The starting design was a 64-residue minibinder that lay against the ribosome maturation factor RimM of Eubacteriales, mainly through its second and third helices, with a C-terminal tail extending further over the surface.

Target sequence: MINDRIIIGKVIGAHGVRGEVKVFPITDNVRRFTKLKKCYLVTDNGTVKQEMSVKSSRVDRENALVTFEGCDDRDKALLLKGLLVAVDRDDAVKLPKGEFFIVDLIGLSVIDEKLGELGKIDDVYETGAGHHILSVKRKGKKDLQIPFLKTICIETDIEQGIMKVILPDGLYEIYE

Starting binder: DDELFEIFKNYLEKEGFLPAYAFAKKNLSKEKFKEYLKYVKKVYEEDKKKSPIRKGKKVPFPKI

Here is the predicted structure of the unmutated complex.
């Protein structure tokens, strides 16, 4: 599945009276926003509400303060609260080998070496222990939960839309 | 049995899936190992329900 946009932050409020928008970073580095020239404001389900040009941005502790073109007062800034900040893929940070955007994992077909095709990834979430789980949706069967770990998820091919796995013994059976 | 099972529950929370899996597989009977994996499944299902899916101050990273 090809996604054109990568989420890098969330608008959590306004700052001051001149239209600065407070953005909580979803990216690893809040300073990414200091280079931001253009973005999209999107809803939680991914619908683009509007394209925004960035006049300026600065870092305020853990957050970014972003001034959008046309957003010149507090009332306008407050209207944007709750929206996600996304960029075109070409503007996204380049990921090291072995790291992936969650949006690129959604929709991949998961193929086990012994069991064959298991289903498609429909969600990715974090556990309390700090690792991620892939939720794999299957037709007529219970959702399968696979730890996203290198020894289990041995190959991830975004272009072909597949993820090859070797499920540990016993794991598949508890989801039957 | 219950005491040993509790040790493996704590192991999962402290060390993560793979170390706990390996340790449990080595030290538990087949029947207890299945019960342990069902516990892990239950923990993951609860974590999925608690996922802070892009709310408030703490929002999941878009990458892994």
């Amino acid at each position: 599945m090809i996604n054109d946009r990568i989420i890098i932050g969330k608008v959590i409020g306004a700052h001051g009276v001149r239209g600065e928008v407070k953005v909580f970073p979803i990216t690893d580095n809040v300073r990414r926003f200091t280079k931001l020239k253009k973005c999209y404001l999107v809803t939680d389900n991914g619908t683009v509400k509007q394209e925004m040009s960035v006049k300026s941005s600065r870092v305020d502790r853990e957050n970014a303060l972003v001034t959008f073109e046309g957003c010149d007062d507090r009332d306008k800034a407050l209207l944007l609260k709750g929206l996600l900040v996304a960029v075109d893929r070409d503007d996204a940070v380049k990921l090291p080998k072995g790291e992936f955007f969650i949006v690129d994992l959604i929709g991949l077909s998961v193929i086990d070496e012994k069991l064959g095709e298991l289903g498609k990834i429909d969600d990715v979430y974090e556990t309390g222990a700090g690792h991620h789980i892939l939720s794999v949706k299957r037709k007529g069967k219970k959702d399968l939960q696979i730890p996203f770990l290198k020894t289990i998820c041995i190959e991830t091919d975004i272009e072909q839309g597949i993820m090859k796995v070797i499920l540990p013994d016993g794991l598949y059976e508890i989801y039957e | 049995d219950d005491e040993l099972f509790e040790i493996f529950k704590n192991y999962l929370e402290k060390e993560g899936f793979l170390p706990a899996y390996a340790f449990a597989k080595k030290n538990l009977s087949k029947e207890k190992f299945k019960e342990y994996l069902k516990y892990v499944k239950k923990v993951y299902e609860e974590d999925k329900k608690k996922s802070p899916i892009r709310k408030g101050k703490k929002v999941p990273f878009p990458k892994i």

Binder Phe17 and Leu18 rested on a nonpolar patch around the target's Leu149, binder Leu37 and Lys41 met the target's Ile174, and binder Tyr44 lay against its Thr127, Ile133 and Pro147. All structures and all effects of sequence changes were computed, and none was measured. Each variant was compared with the parent sequence, the best design up to that point.

For the binder carrying Gly56 to Val and Val59 to Ser, predicted association was disfavored relative to the parent sequence. Gly56 had made no lasting contact, whereas Val59 had rested on the target's Ile26. The variant could not be placed reliably, perhaps because valine restricted a flexible loop or serine gave up a nonpolar contact.

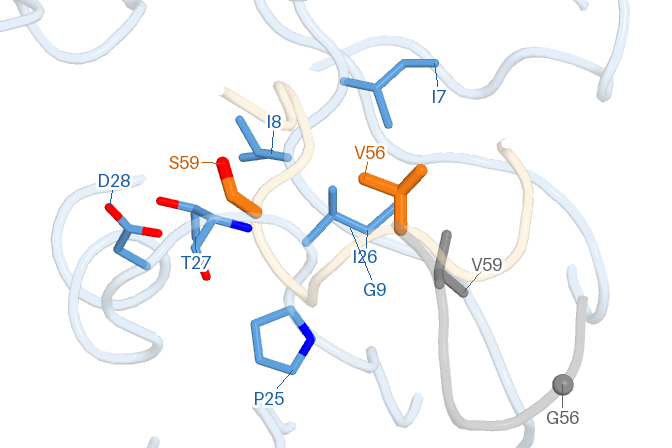
Gly56 to Val and Val59 to Ser are overlaid on the parent pose near target Ile7, Ile26 and Asp28, with old side chains gray, new ones orange and target residues blue. Here and below, any dashes link polar atoms that lie close in one sampled model; the text counts only contacts that most of the models share.

With Leu37 to Ile and Tyr44 to Val, modelled binding was weaker. Leu37 had touched the target's Gly170 and Ile174, while Tyr44 had covered its Thr127, Ile133 and Pro147 and hydrogen-bonded to His131. No dependable pose emerged. Valine probably could not span the surface that the ring had filled, although either edit may have contributed.

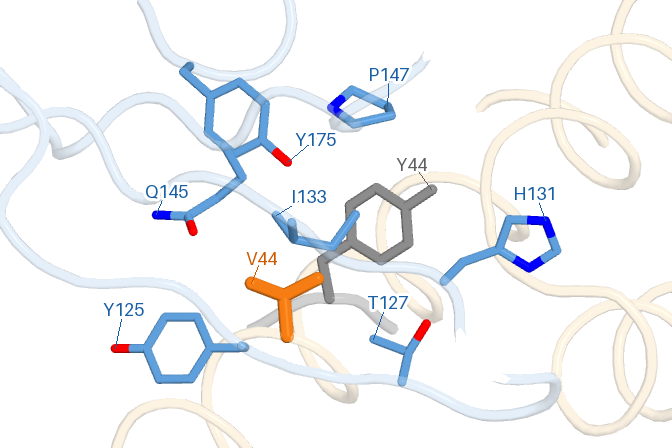
Tyr44 to Val is shown with target Thr127, His131, Ile133 and Pro147.

Owing to Lys41 to Pro and Ile64 to Asn, the predicted complex strengthened greatly. Pro41 kept the packing on the target's Ile174 and Tyr175, giving up a hydrogen bond but removing a positive charge beside target Lys142, which may have relieved repulsion. Asn64 only grazed the target, where Ile64 had lain on its Phe148. The pose shifted, bringing binder Phe17 onto target Leu171 and binder Val40 onto Ile174. Neither edit could be credited alone, and both entered the parent sequence.

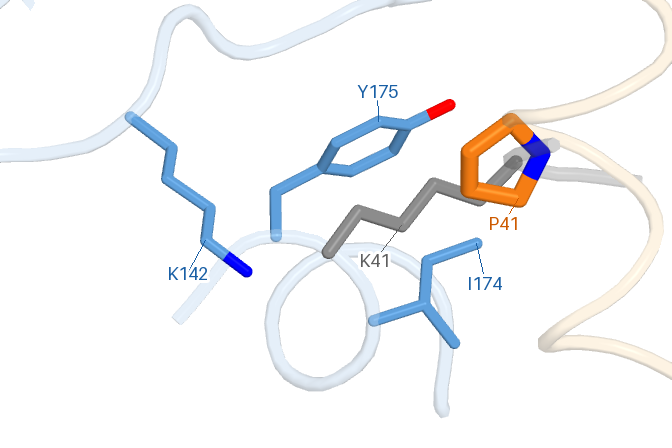
Lys41 to Pro is shown with target Lys142, Ile174 and Tyr175.

Lys57 to Ile with Val59 to Gln amounted to a probable impairment, and a large one. In the new parent, these positions formed backbone hydrogen bonds with the target's Ile102 and Phe100, respectively, and Val59 nestled among its Ile102, His132 and Phe148. The variant's placement was uncertain. A polar amide plausibly suited that largely nonpolar site poorly.

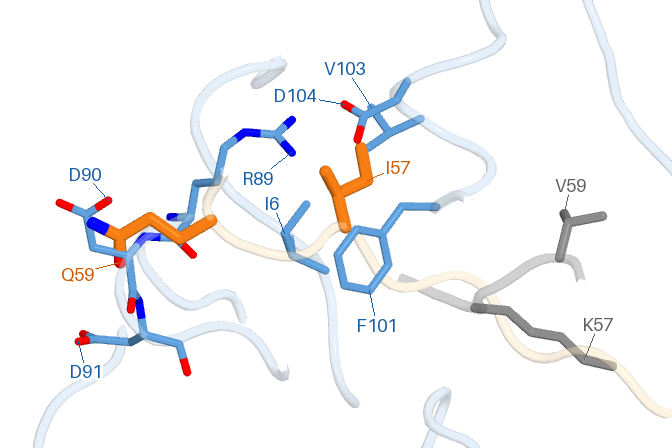
Val59 to Gln and Lys57 to Ile are overlaid on the parent pose near target Phe101, Val103 and Asp104.

For the variant with Leu12 to Gln and Lys58 to Arg, computed association was strongly disfavored. Position 12 scarcely reached the target's Ala129 in either form. Lys58 had formed salt bridges with target Asp28 and Glu99, whereas arginine kept only the first and leaned on Phe101. Retaining the charge thus did not retain the pairing, though glutamine may also have disturbed the binder's first helix.

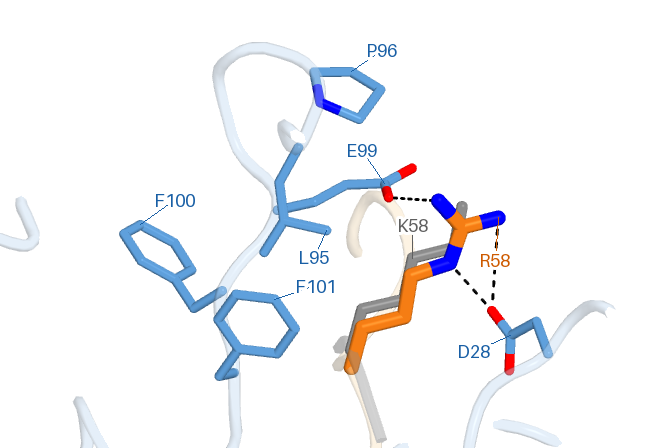
Lys58 to Arg is shown with target Asp28, Leu95, Glu99 and Phe101.

With Lys55 to Glu and Pro62 to Ser, predicted binding was weaker. Lys55 had lain against the target's Met1 and Ile7, and Pro62 against its Phe148, Leu149 and Lys150. Both replacements made only glancing contact, and binder Lys63 lost its backbone bond to target Lys150, suggesting a looser tail.

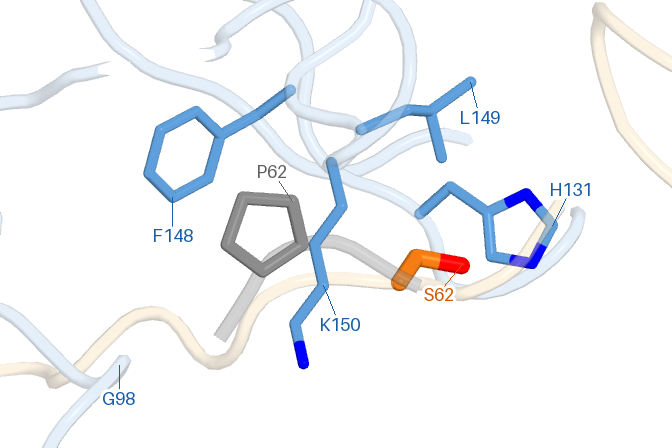
Pro62 to Ser is shown with target Phe148, Leu149 and Lys150.

After Phe17 to Leu and Lys48 to Gly, the modelled complex weakened sharply. Phe17 had filled a site formed by the target's Pro147, Ile152, Pro168 and Leu171, and Lys48 had packed on its Tyr125 and paired with Asp123. No reliable pose was found. Leucine offered less surface, while glycine removed the salt bridge and may have destabilized the helix.

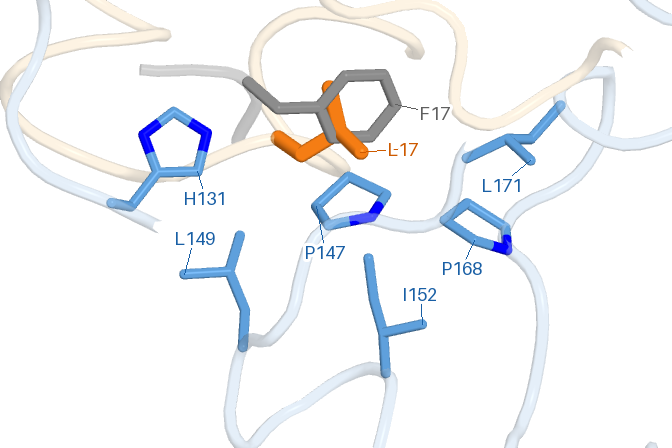
Phe17 to Leu is overlaid on the parent pose among target Pro147, Ile152, Pro168 and Leu171.

Lys48 to Phe with Lys58 to Met was predicted to be a severe impairment. The lysines had paired with the target's Asp123 and with its Asp28 and Glu99, respectively. Uncharged side chains could replace none of those salt bridges, a likely reason why the variant found no settled position.

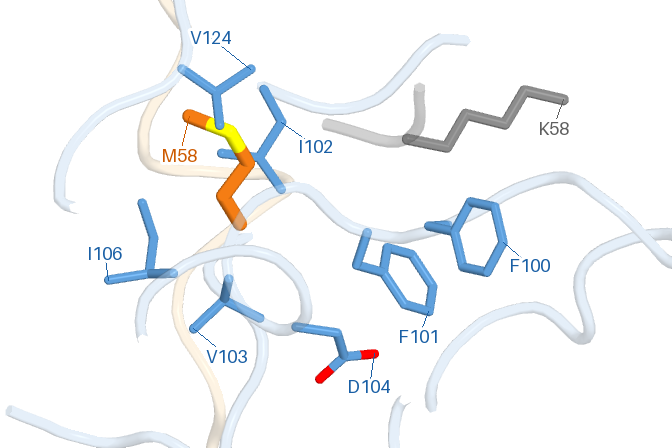
Lys58 to Met is overlaid on the parent pose near target Phe100, Phe101 and Ile102.

For the binder carrying Glu13 to Leu, Tyr21 to Asn and Leu37 to Phe, predicted association was heavily disfavored. Glu13 had been peripheral, but Tyr21 had covered the target's Pro168 and bonded to the backbone of Asp169, and Leu37 had sat on its Gly170. The pose was unresolved. Asparagine may have been too short for its role, or phenylalanine too bulky.

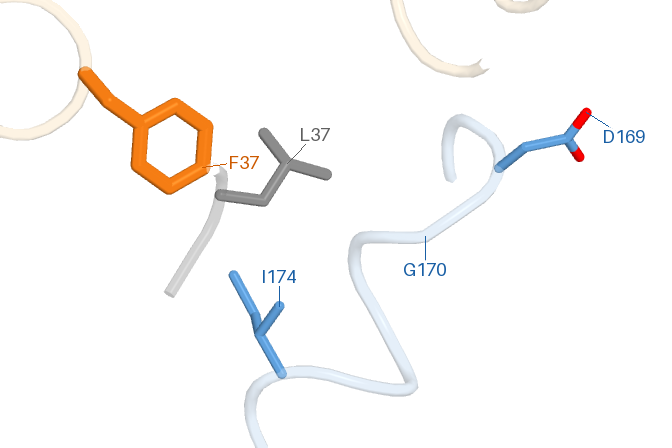
Leu37 to Phe is overlaid on the parent pose near target Asp169, Gly170 and Ile174.

With Gly16 to Ala and Lys63 to Glu, computed binding was much weaker. Alanine gained packing on the target's His131, and position 63 exchanged a backbone bond with target Lys150 for one to Thr151. Meanwhile binder Phe17 left target Ile152, and binder Lys48 lost its salt bridge to Asp123. The new local contacts apparently did not offset these losses.

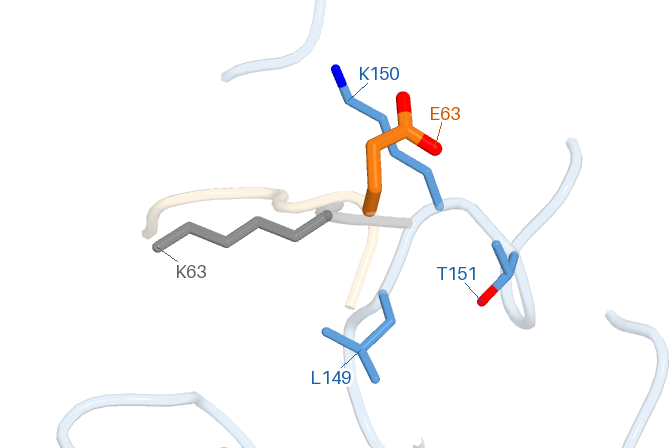
Lys63 to Glu is shown with target Leu149, Lys150 and Thr151.

Owing to Phe17 to Leu and Ile53 to Tyr, the predicted complex weakened. Position 53 merely brushed the target's Ile26 before and after. Leu17 kept target Pro147 but no longer reached Ile152, Pro168 or Leu171, which suggested that this site needed the larger aromatic ring.

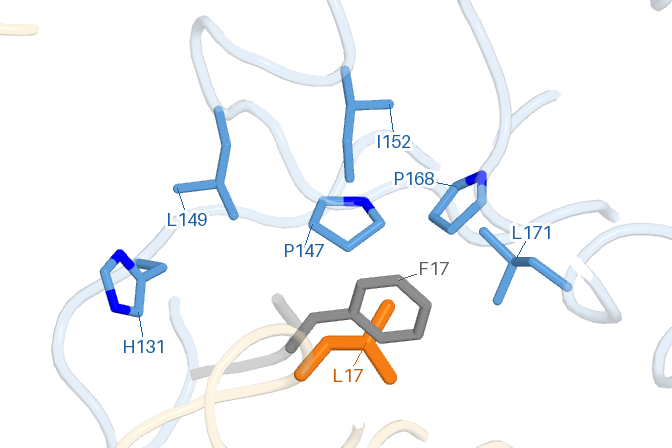
Phe17 to Leu is shown with target Pro147, Ile152, Pro168 and Leu171.

Lys38 to Leu with Lys58 to Gln was a probable impairment of large size. Leu38 packed on the target's Lys142, Ile174 and Tyr175, where lysine had only grazed Ile174. Gln58 hydrogen-bonded to target Glu99 but could form no salt bridge. The pose moved and drew binder Phe17 off target Ile152 and Pro168, so the added nonpolar contact seemed to come at a cost elsewhere.

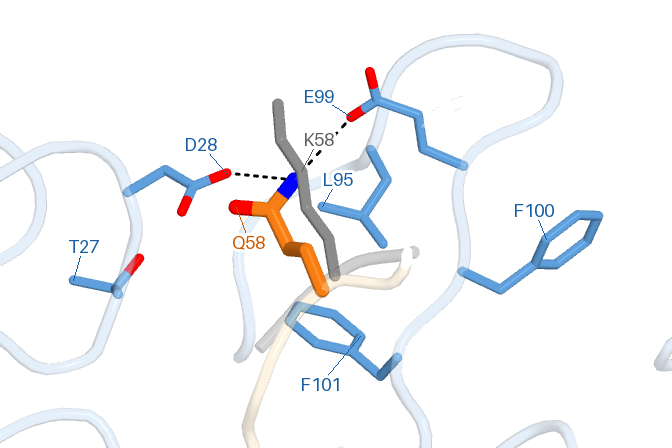
Lys58 to Gln is shown with target Asp28, Leu95, Glu99 and Phe101.

For the variant with Lys48 to Arg, Phe61 to Leu and Lys63 to Ser, modelled association was favored over the parent sequence. Arg48 preserved the packing on the target's Tyr125 and the salt bridge to Asp123. Positions 61 and 63 lost their backbone bonds to target Gly98 and Lys150 and held no stable contact, while binder Ile53 gained target Ile102. These contacts did not readily explain the gain. All three edits were carried forward.

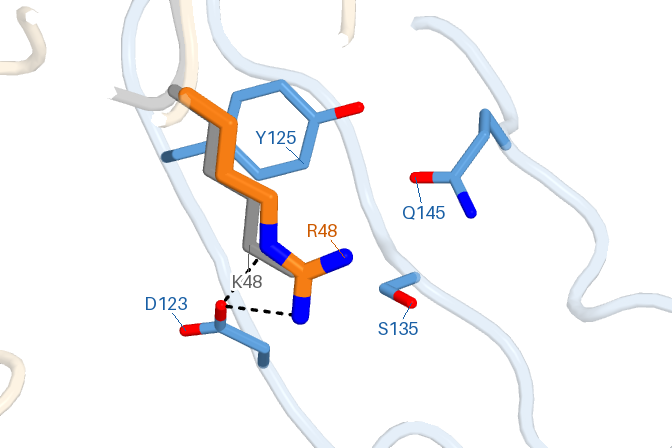
Lys48 to Arg is shown with target Asp123, Tyr125, Ser135 and Gln145.

With Phe33 to Leu and Pro52 to Arg, predicted binding was weaker. The old residues had only skimmed the target's Asp169 and Glu126, and the new ones made no consistent contact. Binder Val40 also left target Ile174. The effect may have been indirect, through the binder's own packing or loop shape.

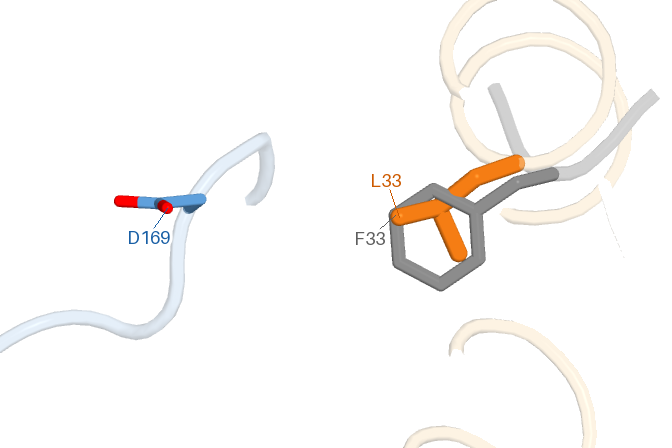
Phe33 to Leu is shown with target Asp169.

After Val40 to Glu and Lys57 to Ile, the computed complex weakened markedly. Position 40 abandoned the target's nonpolar Ile174 and hydrogen-bonded to its Thr127 and His131. Ile57 made a backbone bond to target Ile102, which lysine lacked in this parent, but the pose shifted and binder Phe17 lost target Ile152 and Pro168. The charge at position 40 may have pulled the helices out of place.

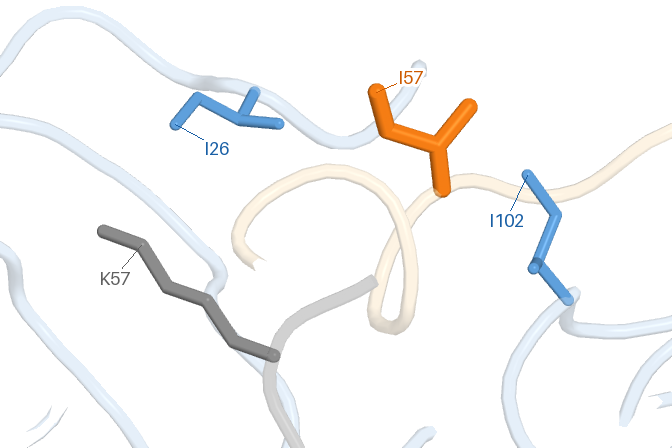
Lys57 to Ile is shown with target Ile26 and Ile102, with the old binder overlaid on the new pose.

Lys57 to Glu with Pro62 to Ser was a probable improvement. Neither old residue had held the target firmly. Glu57 now bonded backbone to backbone with target Ile102, and Ser62 with Phe148 and Lys150, while binder Lys58 regained its salt bridges to Asp28 and Glu99. Serine supplies the backbone NH that proline lacks, but it had also appeared in a weaker variant, so any benefit probably depended on context. Both edits were kept.

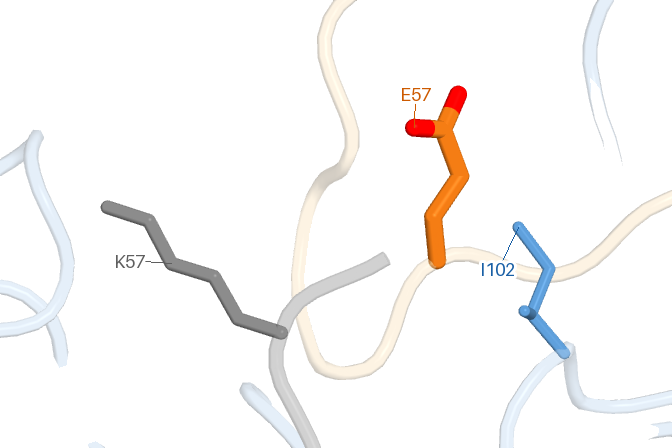
Lys57 to Glu is shown with target Ile102, with the old binder overlaid on the new pose.

This last variant was the best overall, with a confidently modelled interface and far stronger predicted binding than the starting design. It carried Pro41, Arg48, Glu57, Leu61, Ser62, Ser63 and Asn64.

Final binder: DDELFEIFKNYLEKEGFLPAYAFAKKNLSKEKFKEYLKYVPKVYEEDRKKSPIRKGEKVPLSSN

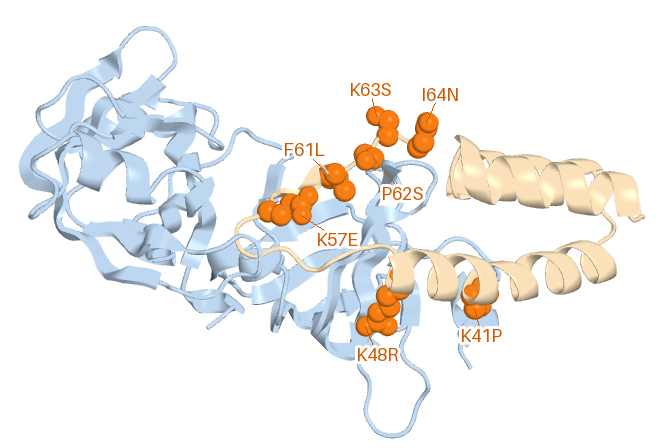
The final complex is shown with the target pale blue, the binder pale orange and side chains that differ from the start as orange spheres.

Although no edit was tested alone, the predictions favored a consistent arrangement. On the helices, they favored aromatic binder residues: Phe17 among the target's Pro147, Ile152, Pro168 and Leu171, Tyr21 on Pro168, and Tyr44 across Tyr125, Thr127 and Ile133. They also favored compact nonpolar residues at binder positions 40 and 41 against target Ile174, a positive charge at 48 for Asp123, and lysine at 58 for Asp28 and Glu99. In the tail, they favored Val59 in the site lined by target Ile102, His132 and Phe148, Leu61 on Phe148 and Leu149, and a backbone able to pair with Gly98, Phe100, Ile102, Phe148 and Lys150. They disfavored variants that shrank the aromatic anchors, neutralized binder positions 48 or 58, placed polar side chains at 40 or 59, or gained peripheral contacts while unseating Phe17.